User: The target is an HTH marR-type domain-containing protein from bacteria.

Target sequence: MTIHAQVPEGGEAGLMAPYLETLGLVERLHRLLLDVIKDEFERLGQLEINAVQALLLFNIGEAEVTAGELKSRGYYQGSNVSYNLKKLVEAGYMHHERCEVDRRSVRVRLTDKGIAVRQAVAALFGRHAEVMESKGLIGLSASREVNGHLRRLERFWTDQIRYIY

Starting nanobody, numbered sequentially along the chain: QVQLVESGGGLVQAGGSLRLSCTASGRTSSIYMMAWFRQAPGKEREFLATVFWKVGAAYYMDSVKGRFTISRDKGKNTVYLQMDSLKPEDTAVYYCTAASRGSKGYDYWGQGTQVTVSS

Backbone model:
Amino acid sequence: MTIHAQVPEGGEAGLMAPYLETLGLVERLHRLLLDVIKDEFERLGQLEINAVQALLLFNIGEAEVTAGELKSRGYYQGSNVSYNLKKLVEAGYMHHERCEVDRRSVRVRLTDKGIAVRQAVAALFGRHAEVMESKGLIGLSASREVNGHLRRLERFWTDQIRYIY
Amino acid sequence: QVQLVESGGGLVQAGGSLRLSCTASGRTSSIYMMAWFRQAPGKEREFLATVFWKVGAAYYMDSVKGRFTISRDKGKNTVYLQMDSLKPEDTAVYYCTAASRGSKGYDYWGQGTQVTVSS
Repeated sequence: MTIHAQVPEGGEAGLMAPYLETLGLVERLHRLLLDVIKDEFERLGQLEINAVQALLLFNIGEAEVTAGELKSRGYYQGSNVSYNLKKLVEAGYMHHERCEVDRRSVRVRLTDKGIAVRQAVAALFGRHAEVMESKGLIGLSASREVNGHLRRLERFWTDQIRYIY
Repeated sequence: QVQLVESGGGLVQAGGSLRLSCTASGRTSSIYMMAWFRQAPGKEREFLATVFWKVGAAYYMDSVKGRFTISRDKGKNTVYLQMDSLKPEDTAVYYCTAASRGSKGYDYWGQGTQVTVSS
């Protein structure tokens, strides 16, 4: 009497299961980050903008960003990104100017009101980094390793987007 | 309408301290942020610090972080700027400002108060 034990196809050697887990984590972590920002803004009494808009302010930063840079990065091409940028300009958190030399080029930068909100987001993220380090949740070396893998994934997904090329 | 009145400016020696006050009156119930700006002669207006009115959370530009403290007293409708370790380059007119819900920015401004830091 002989019993054969076989490793299921795609178990330890397959990339599909961990890749699907990664996709799920990316989606859930993004939602959690937005909820964290929303909770902080409710505490501050900032009710004029939502978490997506706040994160957009933070990610654009103090540097001017041209229309070309927005398109080449890919993450500002969605209809919701364009809508949120317009709302931020209308509410006085950002302004944009048409370039005199290239009329198709638009620059965006924060207003003083936008800088105030960006500072609130930056402080929140600073507290997160301090807490994660002090409690030994994710240290410096682990953070850099995770970021390395995430940058590889970003490059791969970027290469899969044909219309950007 | 919201009216803002600053006080506490003056002449101080380098290394010294001043405390500015700004009292809000009028339709103050919608104020959610107050801030301090300054303008030195020949320069553009500079944002310094803001306070979120509900909980008193304060945020600073790097130029004044560690030296200036913004705070508020809800009972007096007053925001303060404590300025320590003053330098001659801090010489400017200091403006109190407020943002109301629904406004496009810091829509309300005081008249300004002069701060002069001598060497």

Model: All structures and outcomes here are computed predictions, with no binding measurements behind them.

User: What does F52Q do to the starting design?

Model: F52, in the binder's CDR2, rests against the target's L44 and A120. With glutamine there, the modelled interface deteriorates sharply, so the starting design is kept. The variant has no reliable placement on the target. A flexible, polar amide is probably a poor substitute for an aromatic ring on this nonpolar patch.

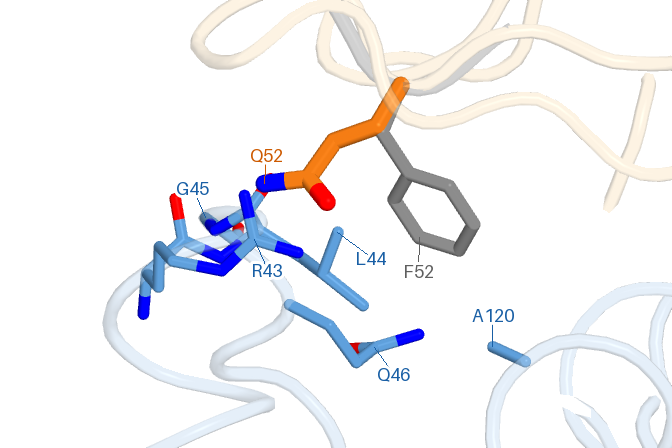
F52Q overlaid on the earlier pose, with the old side chain gray, the new one orange, and target residues R43, L44, G45, Q46 and A120 blue. Dashes in these pictures mark polar contacts in a single prediction; only those that persist from model to model count as bonds in the text.

User: What about M33V?

Model: M33, in CDR1, only grazes the target's K113 and A116. The design comes out far behind in the prediction, and methionine stays. No dependable binding pose emerges. Such light contacts don't explain the loss, though a shorter, branched side chain might support the binder's own loops less well.

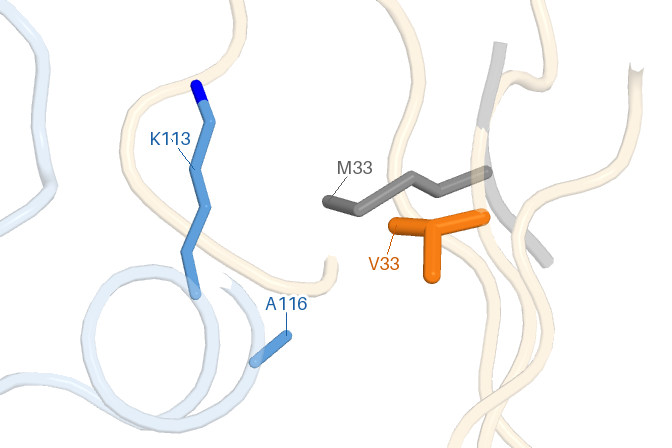
M33V with target residues K113 and A116.

User: How does G105D fare?

Model: G105, in CDR3, makes only marginal contact with the target's K113. Computed binding goes up, making this the best design so far. The new aspartate lies near the target's D112, and the binder's M33 now packs against K113 of the target. Neighboring negative charges should repel, so the gain may instead come from that added packing, or from a less flexible loop once glycine is replaced.

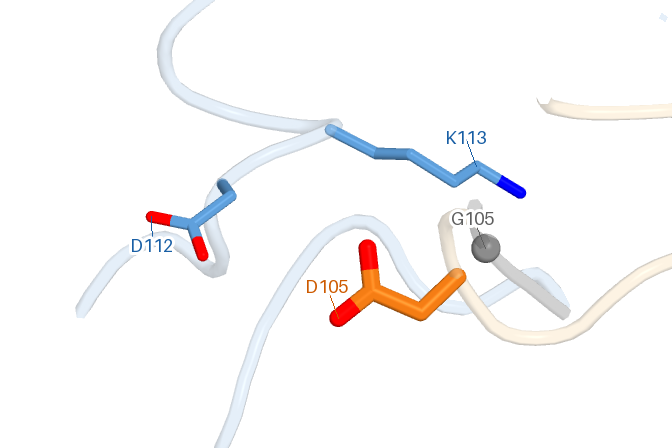
G105D with target residues D112 and K113.

User: With G105D carried forward, what happens with F52D?

Model: The binder's F52 covers L44 and A120 on the target. The aspartate variant is predicted to bind far worse and is dropped. It cannot be placed with confidence. As with glutamine, the ring's nonpolar surface is gone, and burying a charge here would probably add the cost of stripping away its water.

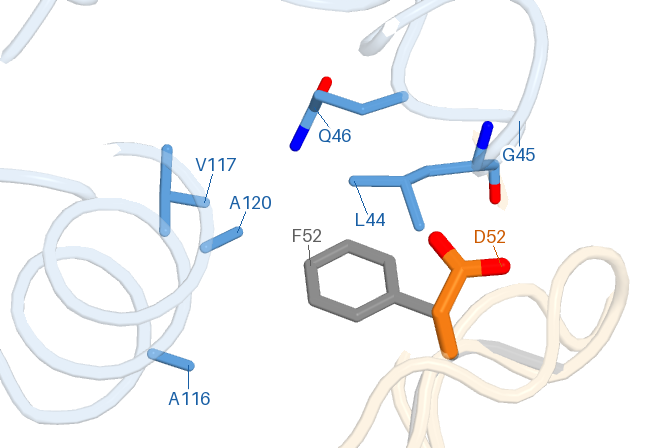
F52D overlaid on the earlier pose, with target residues L44, G45, Q46, A116, V117 and A120.

User: And Y59L?

Model: Y59, in CDR2, lies along the target's Q119, A120 and A123. Leucine puts the design far behind in the prediction, so it is not kept. The pose is too uncertain to read contacts from. Leucine's shape may fit this helical surface poorly, but one substitution cannot show that the position needs a ring.

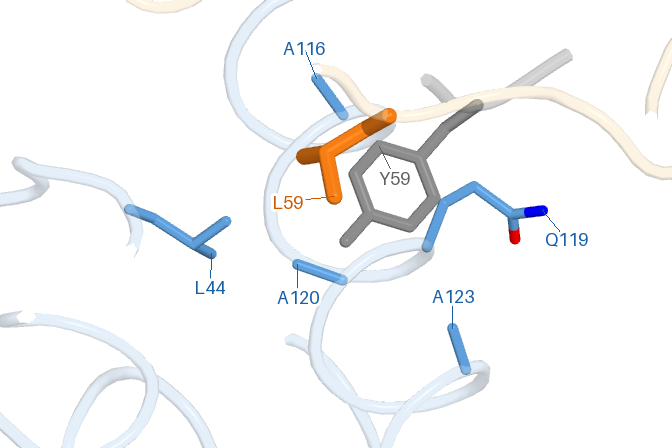
Y59L with target residues L44, A116, Q119, A120 and A123.

User: What does A57P do?

Model: A57, also in CDR2, just brushes the target's L44. Computed binding goes down steeply, and alanine stays. The prediction finds no convincing arrangement of the two proteins. Proline restricts the backbone and removes its amide hydrogen, which could distort the segment that presents the binder's F52 and Y59.

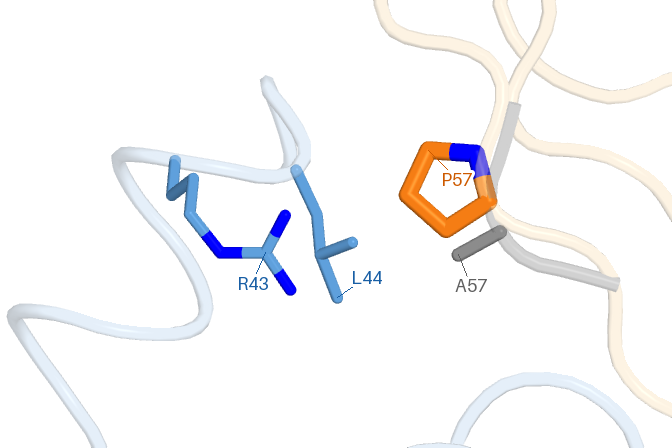
A57P with target residues R43 and L44.

User: How about T50W?

Model: T50, in CDR2, sits against the target's A116. The modelled interface deteriorates, and the mutation is set aside. Tryptophan touches both A116 and Q119 on the target, while the binder's D105 is no longer close to the target's D112. Both changes look helpful in isolation, so the bulky ring may be nudging the binder out of a better overall fit.

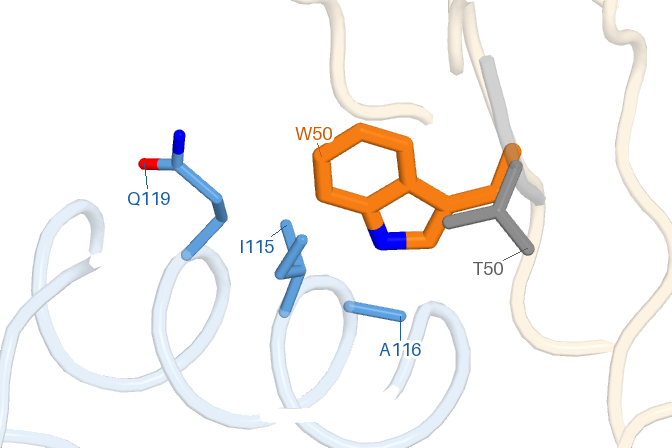
T50W with target residues I115, A116 and Q119.

User: What happens with Y59V?

Model: The binder's Y59 contacts the target's Q119, A120 and A123. This design comes out ahead in the prediction, so the best design so far now carries G105D and Y59V. Valine keeps the contacts with Q119 and A120 but gives up A123.

Elsewhere, the binder's Y32 trades its hydrogen bond to the target's Y93 for bonds to Q46 and the backbone of G45 and L47. The binder's M33 and T50 stop packing against the target's K113 and A116, respectively. Valine is compact and branches next to the backbone, so it may let the binder settle differently in a way the longer leucine does not.

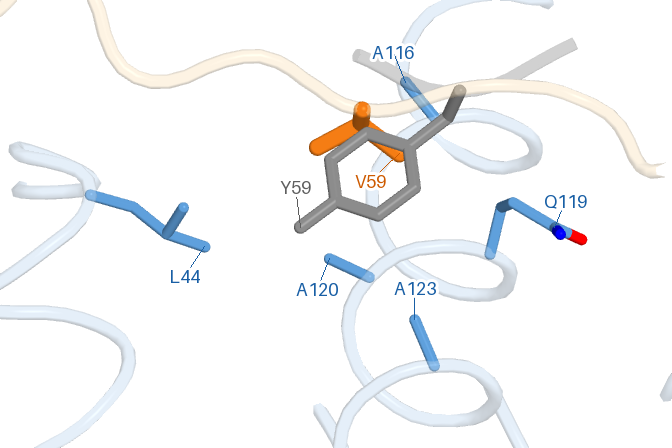
Y59V with target residues L44, A116, Q119, A120 and A123.

User: On that background, what does F52V do?

Model: The binder's F52 now lies across the target's L44, G45 and Q46. With valine, computed binding falls a long way, and phenylalanine is retained. There is no trustworthy pose. Polar, charged and small nonpolar replacements have all lost here, suggesting that the ring's size and flat shape matter as well as its hydrophobicity.

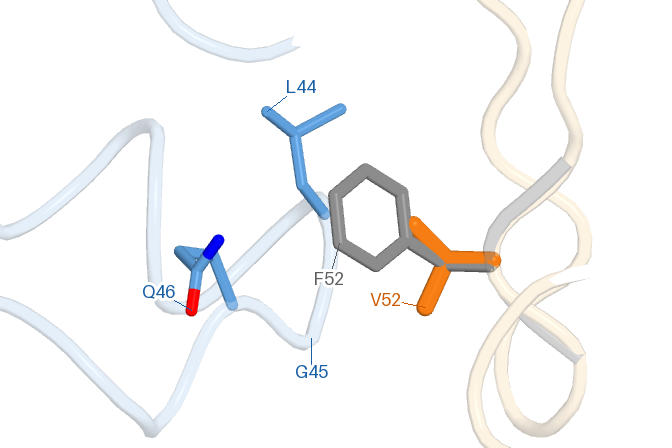
F52V overlaid on the earlier pose, with target residues L44, G45 and Q46.

User: What about A57Y?

Model: In the best design so far, the binder's A57 is nestled against the target's L44. Tyrosine is predicted to bind much worse and is not adopted. The binder's position becomes uncertain, plausibly because a large ring cannot fit where a methyl group does.

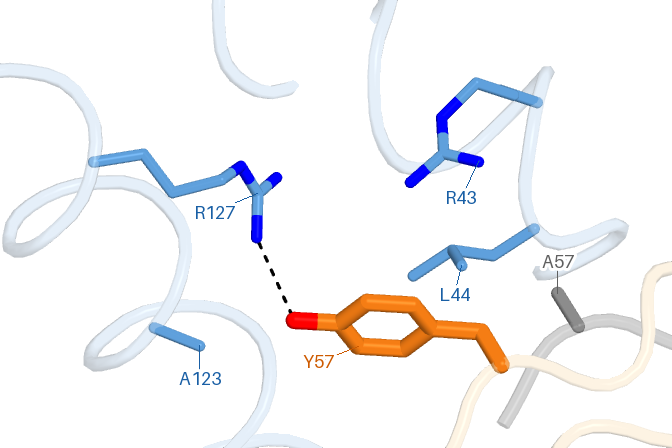
A57Y with target residues R43, L44, A123 and R127.

User: And A57R?

Model: This replaces the same alanine beside the target's L44. The modelled interface deteriorates badly, so A57 remains. Arginine still touches L44, but brings a positive charge near the target's R43. The binder's T50 regains the target's A116, while its F52 loses the target's G45. The binder's R101 also loses its packing against the target's L47 and its salt bridge to E48. Repulsion may contribute, but the proline and tyrosine results suggest a broader need for a small residue with an ordinary backbone.

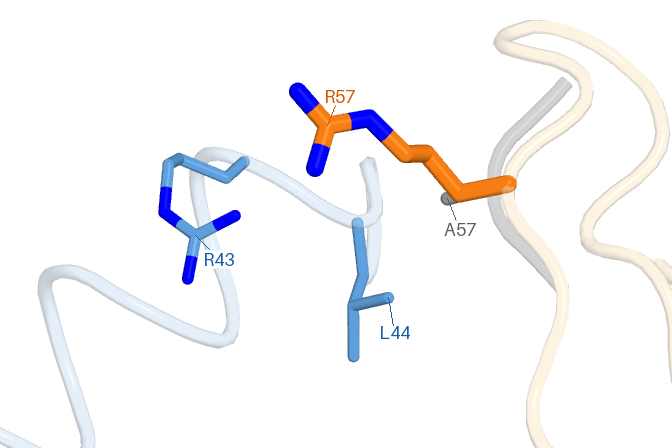
A57R with target residues R43 and L44.

User: How does V55D turn out?

Model: V55, in CDR2, skims the target's R43, L44 and G45. The design comes out behind in the prediction, and valine stays. Aspartate packs against R43 and L44 and forms a salt bridge with R43, and the binder's F47 picks up the target's I115. However, the binder's Y32 swaps its hydrogen bonds to the target's G45, Q46 and L47 for ones to E48 and Y93, as in the starting design. The salt bridge may come at the price of a less favorable position on that loop.

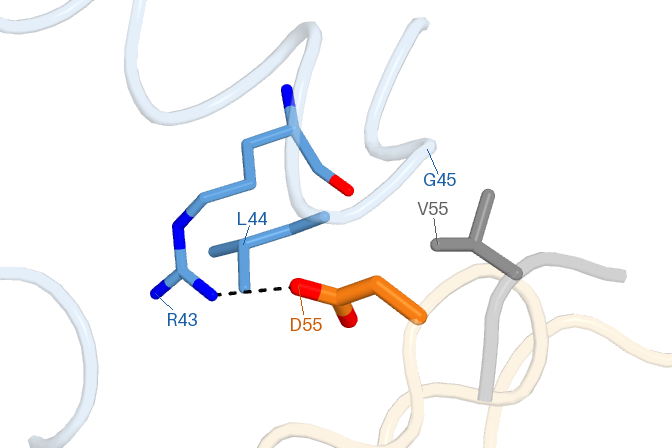
V55D with target residues R43, L44 and G45.

User: What does Y106W do?

Model: Y106, in CDR3, leans on the target's D112 and K113. Computed binding goes down sharply, so tyrosine is kept. Tryptophan touches the same residues, and the binder's S103 gains a hydrogen bond to K113. Farther away, the binder's F52 and M61 lose their packing against the target's G45 and I115, and its D62 loses a hydrogen bond to the target's Q119. The larger ring may preserve local contacts while tilting the rest of the binder away.

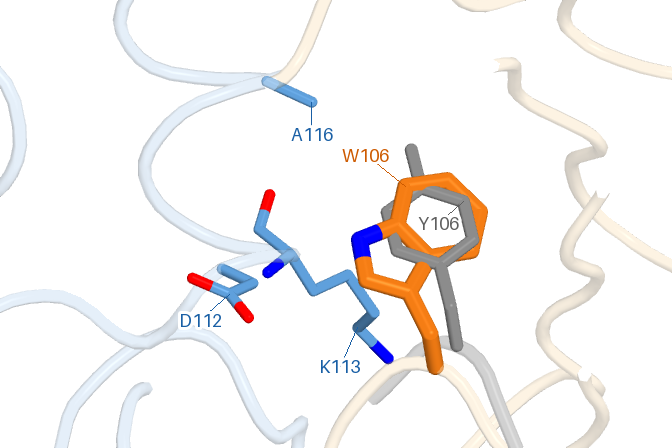
Y106W with target residues D112, K113 and A116.

User: How about A99Q?

Model: A99, in CDR3, scarcely reaches the target's K113. The variant is predicted to bind far worse and is discarded. With no reliable pose, contacts cannot explain why. One possibility is that glutamine crowds the base of CDR3 and changes the loop's shape.

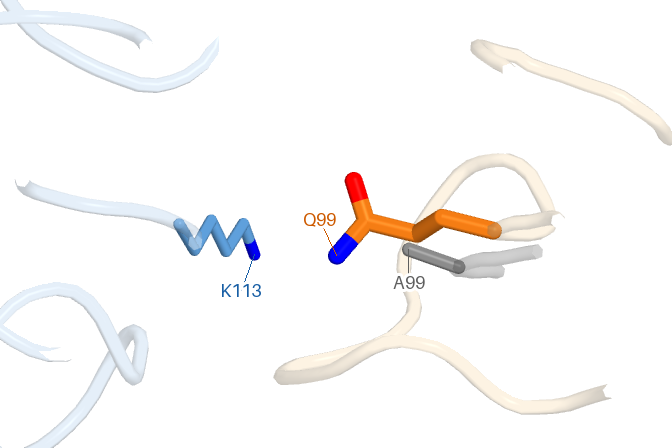
A99Q with target residue K113.

User: What happens with D105G, returning that position to glycine?

Model: The binder's D105 now packs against the target's D112 and hydrogen-bonds to the backbone of D112 and K113, despite the nearby like charge. The reversion lands far behind in the prediction, so aspartate stays. Glycine has only a faint contact with K113, and the binder's F52 loses the target's G45. Backbone amides at the start of a helix are good partners for a carboxylate, and those bonds probably outweigh the repulsion.

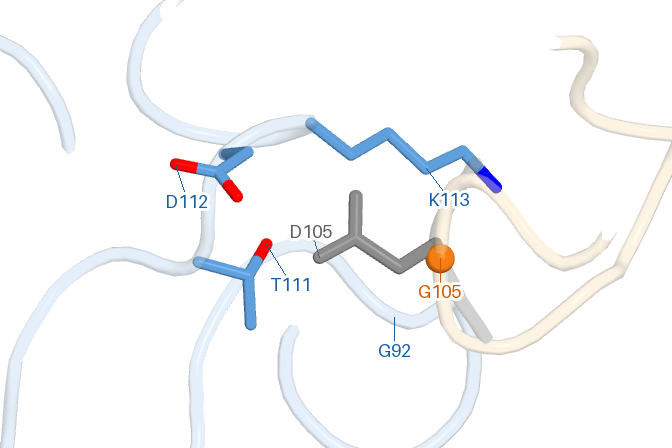
D105G with target residues G92, T111, D112 and K113.

User: And R101P?

Model: R101, in CDR3, lies against the target's L47 and E48 and forms a salt bridge with E48. Computed binding is essentially unchanged, and the best design so far keeps arginine. Proline hardly contacts E48, while the binder's D105 gains packing against the target's T111. The salt bridge may contribute little, or the new packing and a stiffer loop may offset its loss.

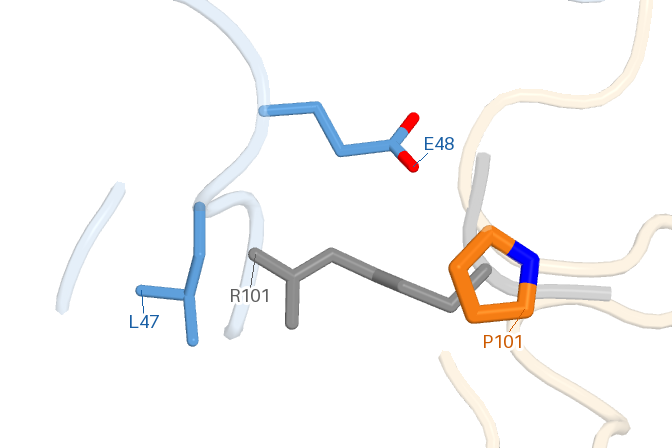
R101P with target residues L47 and E48.

User: Which design is best overall?

Model: It is the nanobody with G105D and Y59V. It is predicted to bind far better than the starting design, although confidence in its modelled interface is only moderate.

Final sequence: QVQLVESGGGLVQAGGSLRLSCTASGRTSSIYMMAWFRQAPGKEREFLATVFWKVGAAVYMDSVKGRFTISRDKGKNTVYLQMDSLKPEDTAVYYCTAASRGSKDYDYWGQGTQVTVSS

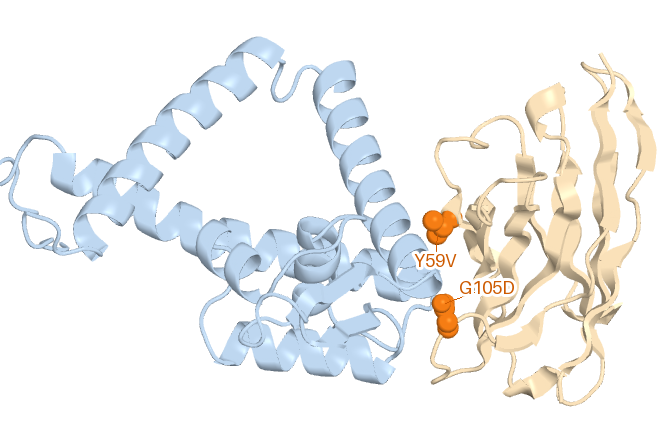
The final complex, with the target pale blue, the binder pale orange, and the side chains changed by G105D and Y59V as orange spheres.

User: What does this target want from a binder?

Model: The predictions favor a binder that spans two neighboring patches. On the target's stretch from L44 to E48, they favor phenylalanine at binder position 52 and a small alanine at 57. The binder's Y32 supplies hydrogen bonds there, though no mutation tests it directly.

On the target's helix from D112 to A120, they favor aspartate at binder position 105 to bond with the backbone, tyrosine over tryptophan at 106, and a compact valine over tyrosine or leucine at 59. The binder's framework adds untested contacts along this helix, including a salt bridge from R45 and packing from F37, F47 and M61.

The predictions disfavor removing the binder's ring at 52, adding bulk at 50, 57 or 99, and placing proline at 57 or valine at 33, even where the original residue hardly touches the target. Overall fit appears to count for more than charge pairing: the design that gains a salt bridge at 55 is predicted to bind worse, while the one that loses a salt bridge at 101 stays about level.